Scientist: What surface does this minibinder cover on its target, a Mur ligase middle domain-containing protein from Clostridium?

Colleague: The edge of a beta sheet and the loops around it. Which sequences are we starting from?

Scientist: The target is MKNLTIISGIEEEKLKTYILEALDILEIHYKFLFLDELTEYSKLDYIILNSNKKLKFSNLKCNYCFINMDNNYKENLNIYGNIITYGFGNKNTVTLSSVEDNNLGFVYCLQRYLDLKEDYILEPQEIPIHFQYINDIHLYSLMVSVTIALIEGLKAEDIEKKLFKKVLFLS

The 65-residue starting binder is MRRLVAFDDKDDFAEAVAEALRQSGLYSFDDDDAPLDRLSLRRSEDGNSQIISAYIGDDVFVLTR

A model of the two together, with the target as the first chain:
């Protein structure tokens, strides 16, 4: 079971809802931690830094830190962990391509090797996703959730099948 | 002494970070003595800019916006 938290000053509840539901569809076992449950000694598996938010602590520790490169960050914070950039920029570690105008699909892109352990490496890959979405928060949530699924050992084929024609809750 | 590389473009920063991470590999998650990469968010001294710093291996990549 992997623990995770989300740091976002915008759309926090939507992002949380979409990520957790996507992880449930992907059958990833997780424990979500609220920021007020953290201590200075907490170490998380995943920190999703989506946008700026003032925190009780200025130092956090994790195995993987996602940072949304499309947003701004003005509050002081240090996060120790492996950095994964995401967003719509084509140089991010994680991005999307072929976002269809009909909101019915896109291509998930992992754009670099992720060295997960000395014996296990995720290769750059593209995964066609047939998933209904309505906004950028949905797309950000899938960038994060699909990446977590790959890190947790799901194959691209399994991810594609589990997400096929699914819909995240609208709010 | 870490080598500092400065950026004002987020895509150039993201590319440099990705290449550095690819070359350095991941540190052990079960070894408290292993160095960890660090993401640092700061405001500039004059308060007018945001600074994102990625500490990877012997390098520091700095994005100022």
């Amino acid at each position: 079971m992997k623990n995770l938290t989300i740091i976002s000053g915008i759309e926090e509840e939507k992002l949380k809802t979409y990520i957790l539901e996507a992880l449930d569809i992907l059958e990833i076992h997780y424990k979500f931690l609220f920021l007020d449950e953290l201590t200075e000694y907490s170490k998380l598996d995943y920190i999703i830094l989506n946008s700026n938010k003032k925190l009780k602590f200025s130092n956090l520790k994790c195995n993987y830190c996602f940072i949304n490169m499309d947003n701004n960050y003005k509050e002081n914070l240090n996060i120790y962990g492996n950095i994964i950039t995401y967003g719509f920029g084509n140089k991010n570690t994680v991005t999307l391509s072929s976002v269809e105008d009909n909101n019915l699909g896109f291509v998930y892109c992992l754009q670099r090797y992720l060295d997960l352990k000395e014996d296990y490496i995720l290769e750059p890959q593209e995964i066609p996703i047939h998933f209904q979405y309505i906004n950028d928060i949905h797309l950000y949530s899938l960038m994060v959730s699909v990446t977590i699924a790959l890190i947790e050992g799901l194959k691209a084929e399994d991810i594609e099948k589990k997400l096929f024609k699914k819909v995240l809750f609208l709010s | 002494m870490r080598r500092l590389v400065a950026f004002d473009d987020k895509d150039d920063f993201a590319e440099a970070v990705a290449e550095a991470l690819r070359q350095s590999g991941l540190y052990s998650f079960d070894d408290d003595d292993a160095p960890l990469d660090r993401l640092s968010l700061r405001r500039s001294e004059d308060g007018n800019s945001q600074i994102i710093s990625a500490y990877i291996g012997d390098d520091v990549f700095v994005l100022t916006r």

Colleague: The binder's second strand pairs with the target's Leu77, Ile79 and Gly81 through backbone hydrogen bonds, while its helix lies against the target's Met69, Ile83 and Lys91. All structures and binding changes here are computed by a prediction model, not measured.

Scientist: Take the binder's Asp37 to Arg. The aspartate pairs its backbone with the target's Gly81. How does predicted binding compare with the starting design?

Colleague: It is predicted to bind better, so this variant becomes the parent, the design that swaps are made in and judged against. Arg37 keeps the backbone bond and also hydrogen-bonds to and packs against the target's Asn82. Its longer reach may explain the gain, though the helix contacts rearrange too.

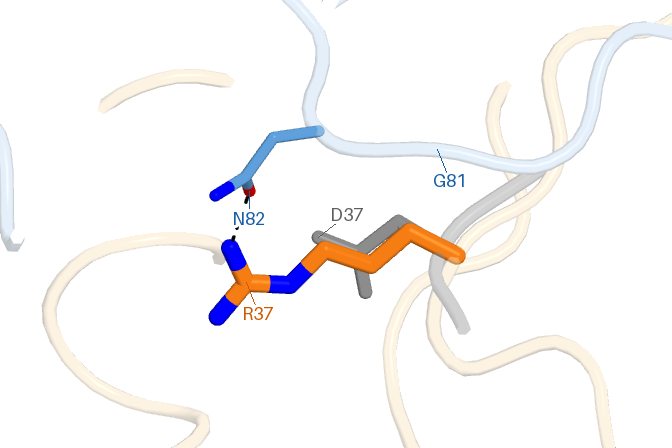
Asp37 to Arg beside the target's Gly81 and Asn82, with the old side chain gray, the new one orange and target residues blue. The close-ups each come from a single predicted structure, whose polar contacts are dashed; the text follows the consensus of the predictions, so the two can differ.

Scientist: With Ala14 to Phe and Ser40 to Trp, is it expected to hold on as well? Ala14 rests on the target's Thr85, and Ser40 hydrogen-bonds to its Asn78.

Colleague: No, far less well in the model. Phe14 meets the target's Met69, Lys91 and Asn92, while the binder's Lys10 loses its salt bridge to the target's Asp70. Trp40 only leans on Asn78. Bulk may displace the helix, but either swap could be responsible.

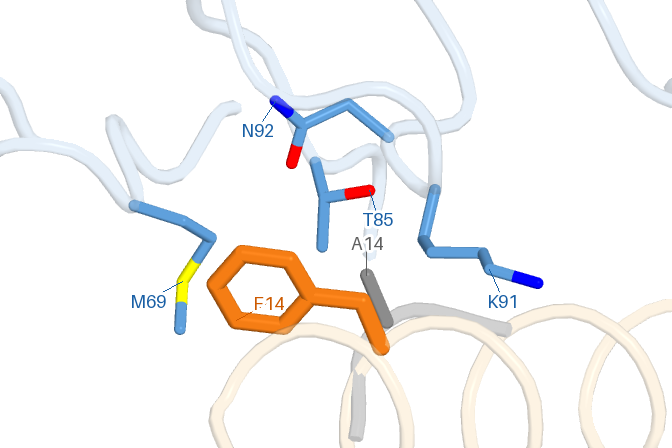
Ala14 to Phe among the target's Met69, Thr85, Lys91 and Asn92.

Scientist: Does Asp30 to Ser do anything to binding? That loop aspartate just grazes the target's Lys43.

Colleague: Not really, it's predicted to be neutral, and the parent stays. Ser30 has no lasting contact, so the acid probably contributes little.

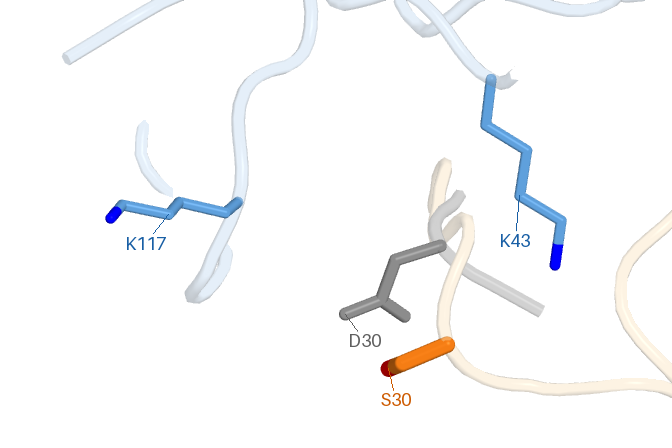
Asp30 to Ser with the target's Lys43 and Lys117.

Scientist: Do Arg38 to Tyr and Leu39 to Arg hurt or help? Arg38 lies against the target's Asn78 and Tyr80. Leu39 sits on its Ile67 and Ile83 and pairs with its Ile79 backbone.

Colleague: They hurt predicted binding badly, and the model cannot place the binder with confidence. Burying a charge among isoleucines is a plausible cause, but the tyrosine may matter too.

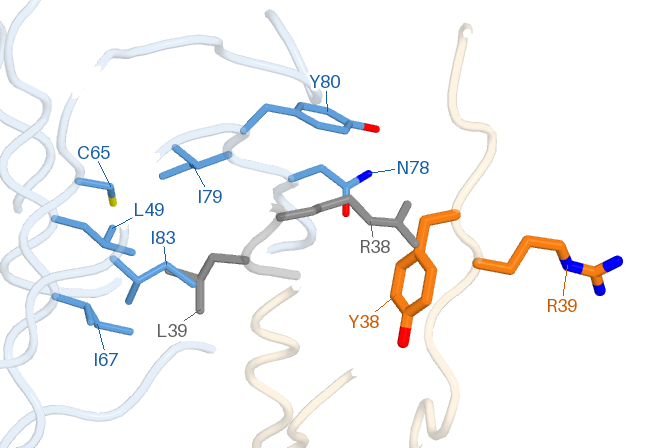
Arg38 to Tyr and Leu39 to Arg, laid onto the parent's pose, near target residues including Ile67, Asn78, Tyr80 and Ile83.

Scientist: Ala14 to Met with Glu15 to Lys? Ala14 touches the target's Thr85, and Glu15 forms a salt bridge with its Lys91.

Colleague: Decline, as modelled. Lys15 makes no stable contact. Met14 reaches the same target residues that phenylalanine did, and the Lys10 salt bridge goes again. That suggests crowding at position 14, although the charge reversal could contribute.

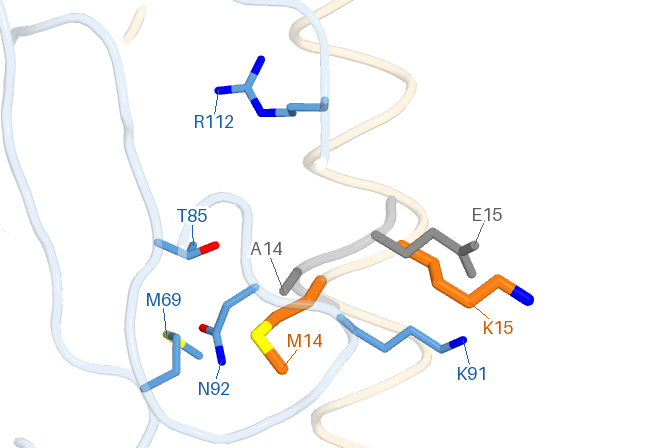
Ala14 to Met and Glu15 to Lys with the target's Met69, Thr85, Lys91, Asn92 and Arg112.

Scientist: Pro35 has no regular contact with the target. After Pro35 to Asp, how does the binder compare with the parent?

Colleague: It is predicted to bind comparably, so the swap isn't kept. Asp35 gains a salt bridge with the target's Lys61, but an exposed ion pair may barely repay the cost of shedding water.

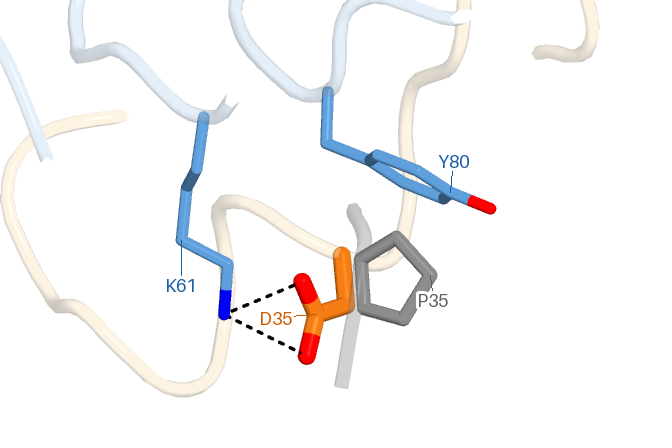
Pro35 to Asp near the target's Lys61 and Tyr80.

Scientist: Does it hold on as well with Pro35 to Leu and Arg38 to Tyr, the latter replacing the arginine on the target's Asn78 and Tyr80?

Colleague: No, the predicted hold is much weaker. The binder shifts, and neither new residue settles against the target. Both variants with Tyr38 fare poorly, which points toward the arginine's packing being useful, though that swap never appears alone.

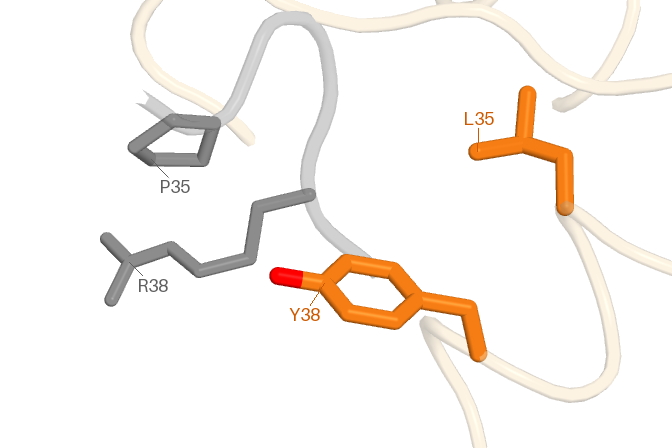
Arg38 to Tyr and Pro35 to Leu, with the parent laid onto the new pose and no target residue close enough to draw.

Scientist: Do Leu41 to Asn and Arg43 to Gln change anything? Leu41 nestles against the target's Leu49, Tyr73 and Leu77, and Arg43 touches its Lys74 and bonds to that backbone.

Colleague: Yes, they weaken predicted binding. Gln43 still contacts Lys74. Asn41 keeps the strand pairing and Tyr73 but no longer packs on either target leucine, so a short polar group in a greasy pocket is the likelier cause.

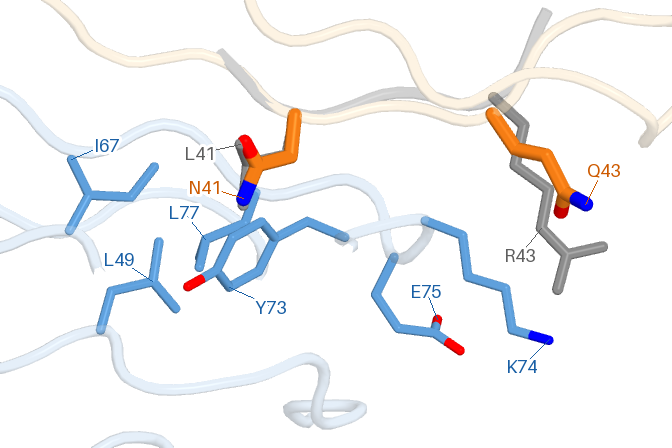
Leu41 to Asn and Arg43 to Gln near target residues including Leu49, Tyr73, Lys74 and Leu77.

Scientist: Asp12 to Val with Ala18 to Val: hurt or help? In the parent, Asp12 forms a salt bridge with the target's Lys91, and Ala18 touches its Arg112.

Colleague: They hurt, by a large predicted margin. Val12 loses the bridge. Val18 adds the target's Thr93, but the binder's Ala14 leaves Thr85 and its Leu39 leaves Ile83. Lost charge pairing, extra bulk or valine's poor fit in helices could each contribute.

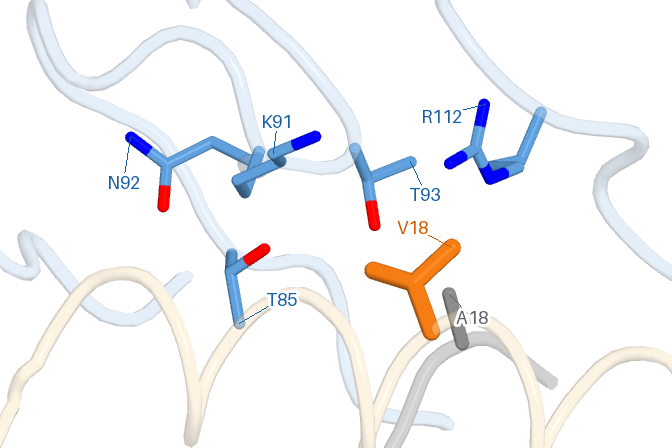
Ala18 to Val with the target's Thr85, Lys91, Asn92, Thr93 and Arg112.

Scientist: A verdict on Arg42 to His with Arg43 to Tyr? Arg42 only brushes the target's Tyr73 and Asn76, while Arg43 contacts its Lys74.

Colleague: Unchanged, near enough, in the prediction, so the parent stands. His42 and the Tyr43 backbone hydrogen-bond to the target's Asn76, and Tyr43 rests on Lys74. This end of the strand seems tolerant.

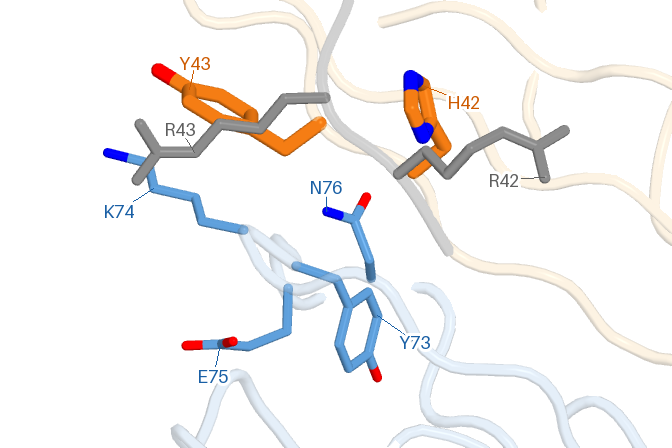
Arg42 to His and Arg43 to Tyr along the target's Tyr73, Lys74, Glu75 and Asn76.

Scientist: How does Asp32 to Gln with Leu41 to His compare with the parent? Asp32 makes no steady contact, and Leu41 occupies the target's pocket of Leu49, Tyr73 and Leu77.

Colleague: It is predicted to bind far worse. Gln32 stays free. His41 gains a hydrogen bond to the target's Glu75 backbone but loses Leu49, and the binder's Ile52 comes off the target's Ile67. As with asparagine, polarity seems a poor substitute for leucine's hydrophobic fit.

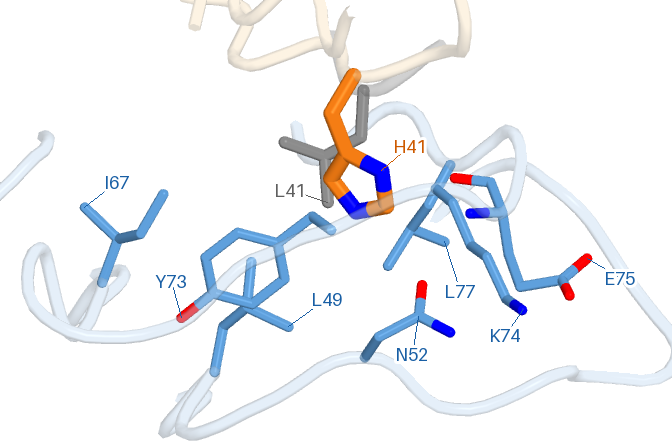
Leu41 to His among target residues including Leu49, Ile67, Tyr73, Glu75 and Leu77.

Scientist: Does the hold survive Asp31 to Ser with Ser40 to Ile? Asp31 has no settled partner, and Ser40 hydrogen-bonds to the target's Asn78.

Colleague: It holds on less well in the model. Ser31 finds no partner either, and Ile40 merely skims the target's Leu77 and Asn78. Isoleucine, like tryptophan earlier, gives up the serine's hydrogen bond, which may be the cost.

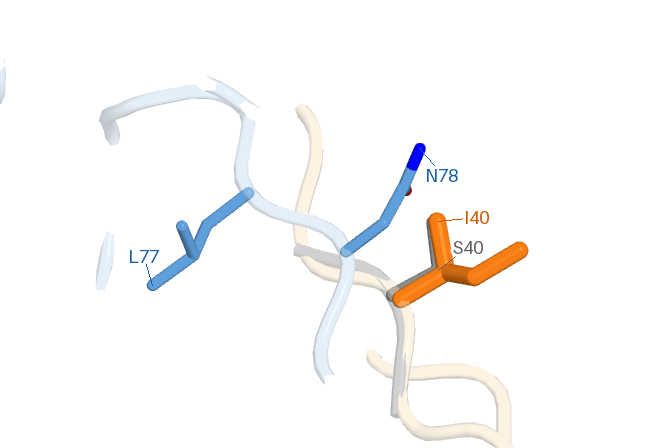
Ser40 to Ile beside the target's Leu77 and Asn78.

Scientist: Do Glu15 to Arg and Leu39 to Phe affect binding? They replace the salt bridge to the target's Lys91 and the leucine on its Ile67 and Ile83.

Colleague: Yes, predicted binding weakens sharply. Arg15 puts positive charge beside Lys91. Phe39 keeps the leucine's contacts, but the binder's Leu41 and Ile52 lose the target's Leu49 and Ile67, respectively. The ring may prop its neighbors away, though repulsion could matter as much.

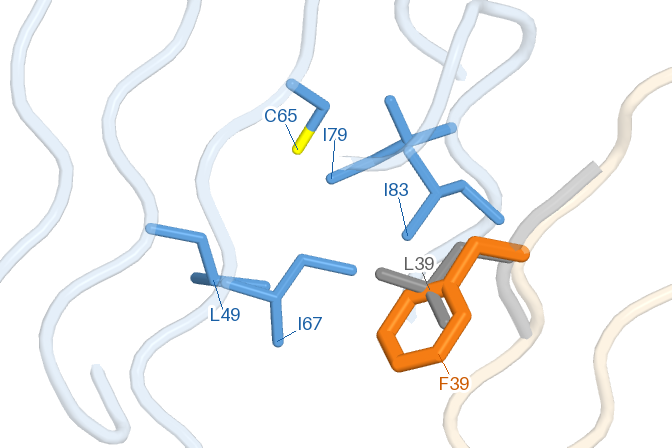
Leu39 to Phe among the target's Leu49, Cys65, Ile67, Ile79 and Ile83.

Scientist: Does Arg43 to Pro, at the contact with the target's Lys74, hurt or help?

Colleague: Neither, by the prediction, and it isn't kept. Pro43 hardly reaches the target's Lys74 and Asn76. The arginine therefore looks dispensable, which strengthens the case against Asn41 in the earlier pair.

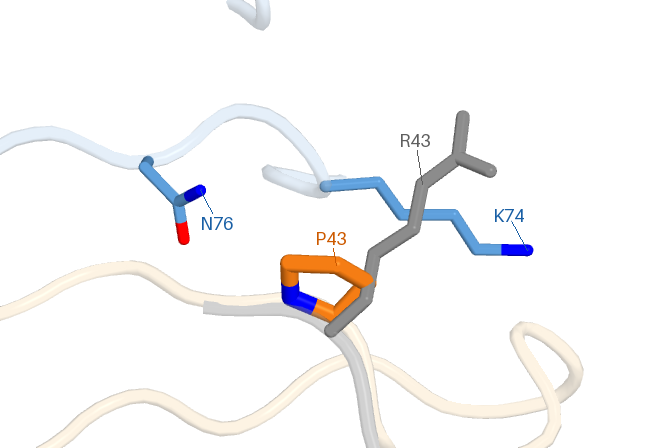
Arg43 to Pro near the target's Lys74 and Asn76.

Scientist: What is the effect of Asp30 to Ser with Glu45 to Pro? Asp30 grazes the target's Lys43, and Glu45 has no regular contact.

Colleague: None to speak of in the model, so the parent remains. Neither new loop residue engages the target, and there is probably little to lose.

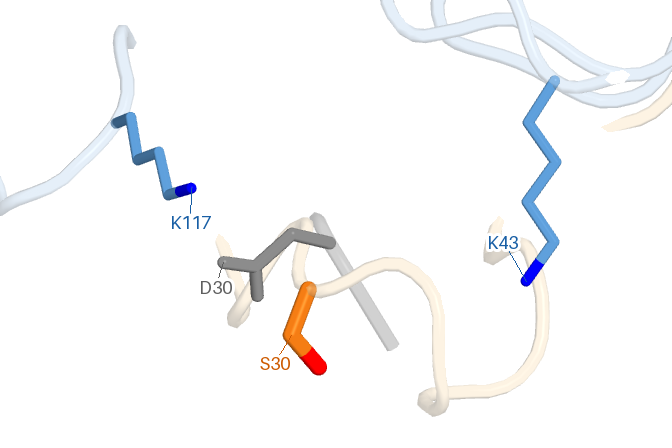
Asp30 to Ser, from the paired swap, with the target's Lys43 and Lys117.

Scientist: Glu15 to Gly replaces the glutamate paired with the target's Lys91. How does that compare with the parent?

Colleague: Predicted binding is comparable, and the parent keeps Glu15. Gly15 scarcely touches Lys91, while the binder's Leu26 picks up the target's Asp115 and Asp119. This bridge seems expendable, perhaps because Asp12 also pairs with Lys91. Its loss alone is thus unlikely to explain the variants with Lys15 or Arg15.

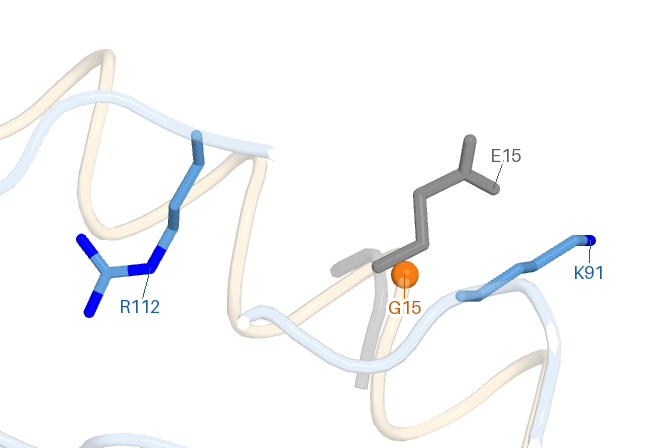
Glu15 to Gly near the target's Lys91 and Arg112.

Scientist: With Glu19 to Asp and Leu26 to Ala, does it still hold on as well? Neither residue steadily touches the target in the parent.

Colleague: Yes, and even better in the prediction, so both swaps carry forward. Asp19 has no lasting contact, and Ala26 just brushes the target's Asp115 and Leu116. Elsewhere, the binder's Arg22 meets the target's Asp115, its Tyr27 meets Asn82 as Arg37 stops packing there, and its Asp11 bonds to the target's Asn90 backbone. The binder may seat differently, but the new side chains' contacts don't explain the gain, and neither swap can be credited alone.

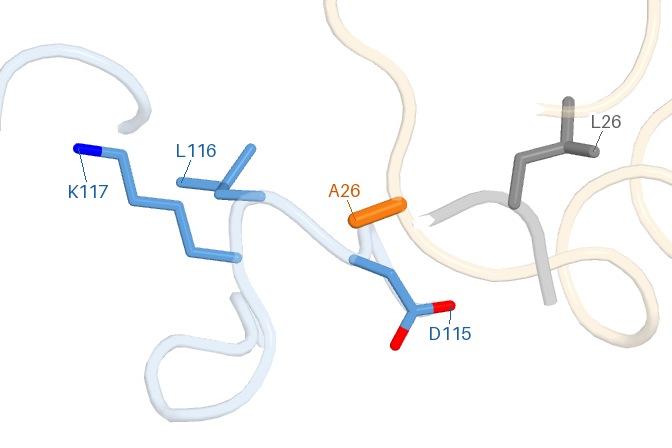
Leu26 to Ala, with the parent laid onto the new pose, beside the target's Asp115, Leu116 and Lys117.

Scientist: Which design comes out best overall?

Colleague: That one, combining Asp37 to Arg, Glu19 to Asp and Leu26 to Ala. It is predicted to bind better than the start, with a confidently modelled interface.

Its sequence is MRRLVAFDDKDDFAEAVADALRQSGAYSFDDDDAPLRRLSLRRSEDGNSQIISAYIGDDVFVLTR

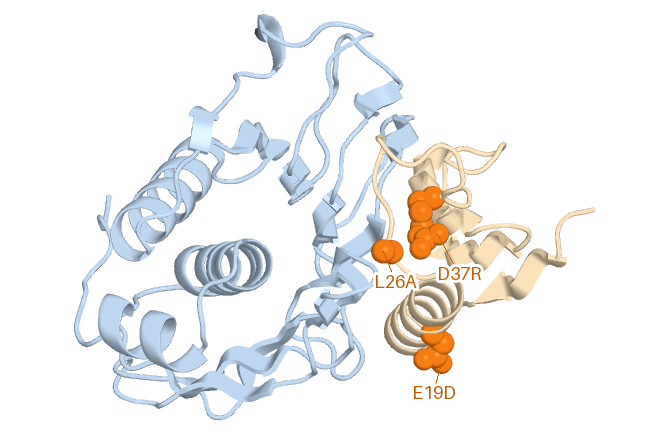
The whole final complex, with the target pale blue, the binder pale orange and side chains that differ from the start as orange spheres.

Scientist: So what does this target want from a binder?

Colleague: The predictions favor a strand paired along the target's edge through binder positions 37, 39 and 41. Leucines at 39 and 41 suit the hydrophobic patch of the target's Leu49, Ile67, Tyr73, Leu77 and Ile83. Arginine is preferred to aspartate at 37, and Arg38 and Ser40 look worth keeping against the target's Tyr80 and Asn78.

On the helix, they favor small residues at 14 and 18 and an acid at 12 facing the target's Lys91. Binder positions 30, 42, 43 and 45 appear forgiving, and adding a surface salt bridge guarantees nothing.

The choices to avoid come from paired swaps, so they are inferences: charge or a ring at 39, polar groups at 41, tyrosine at 38, large hydrophobic side chains at 14 or 40, and positive charge at 15.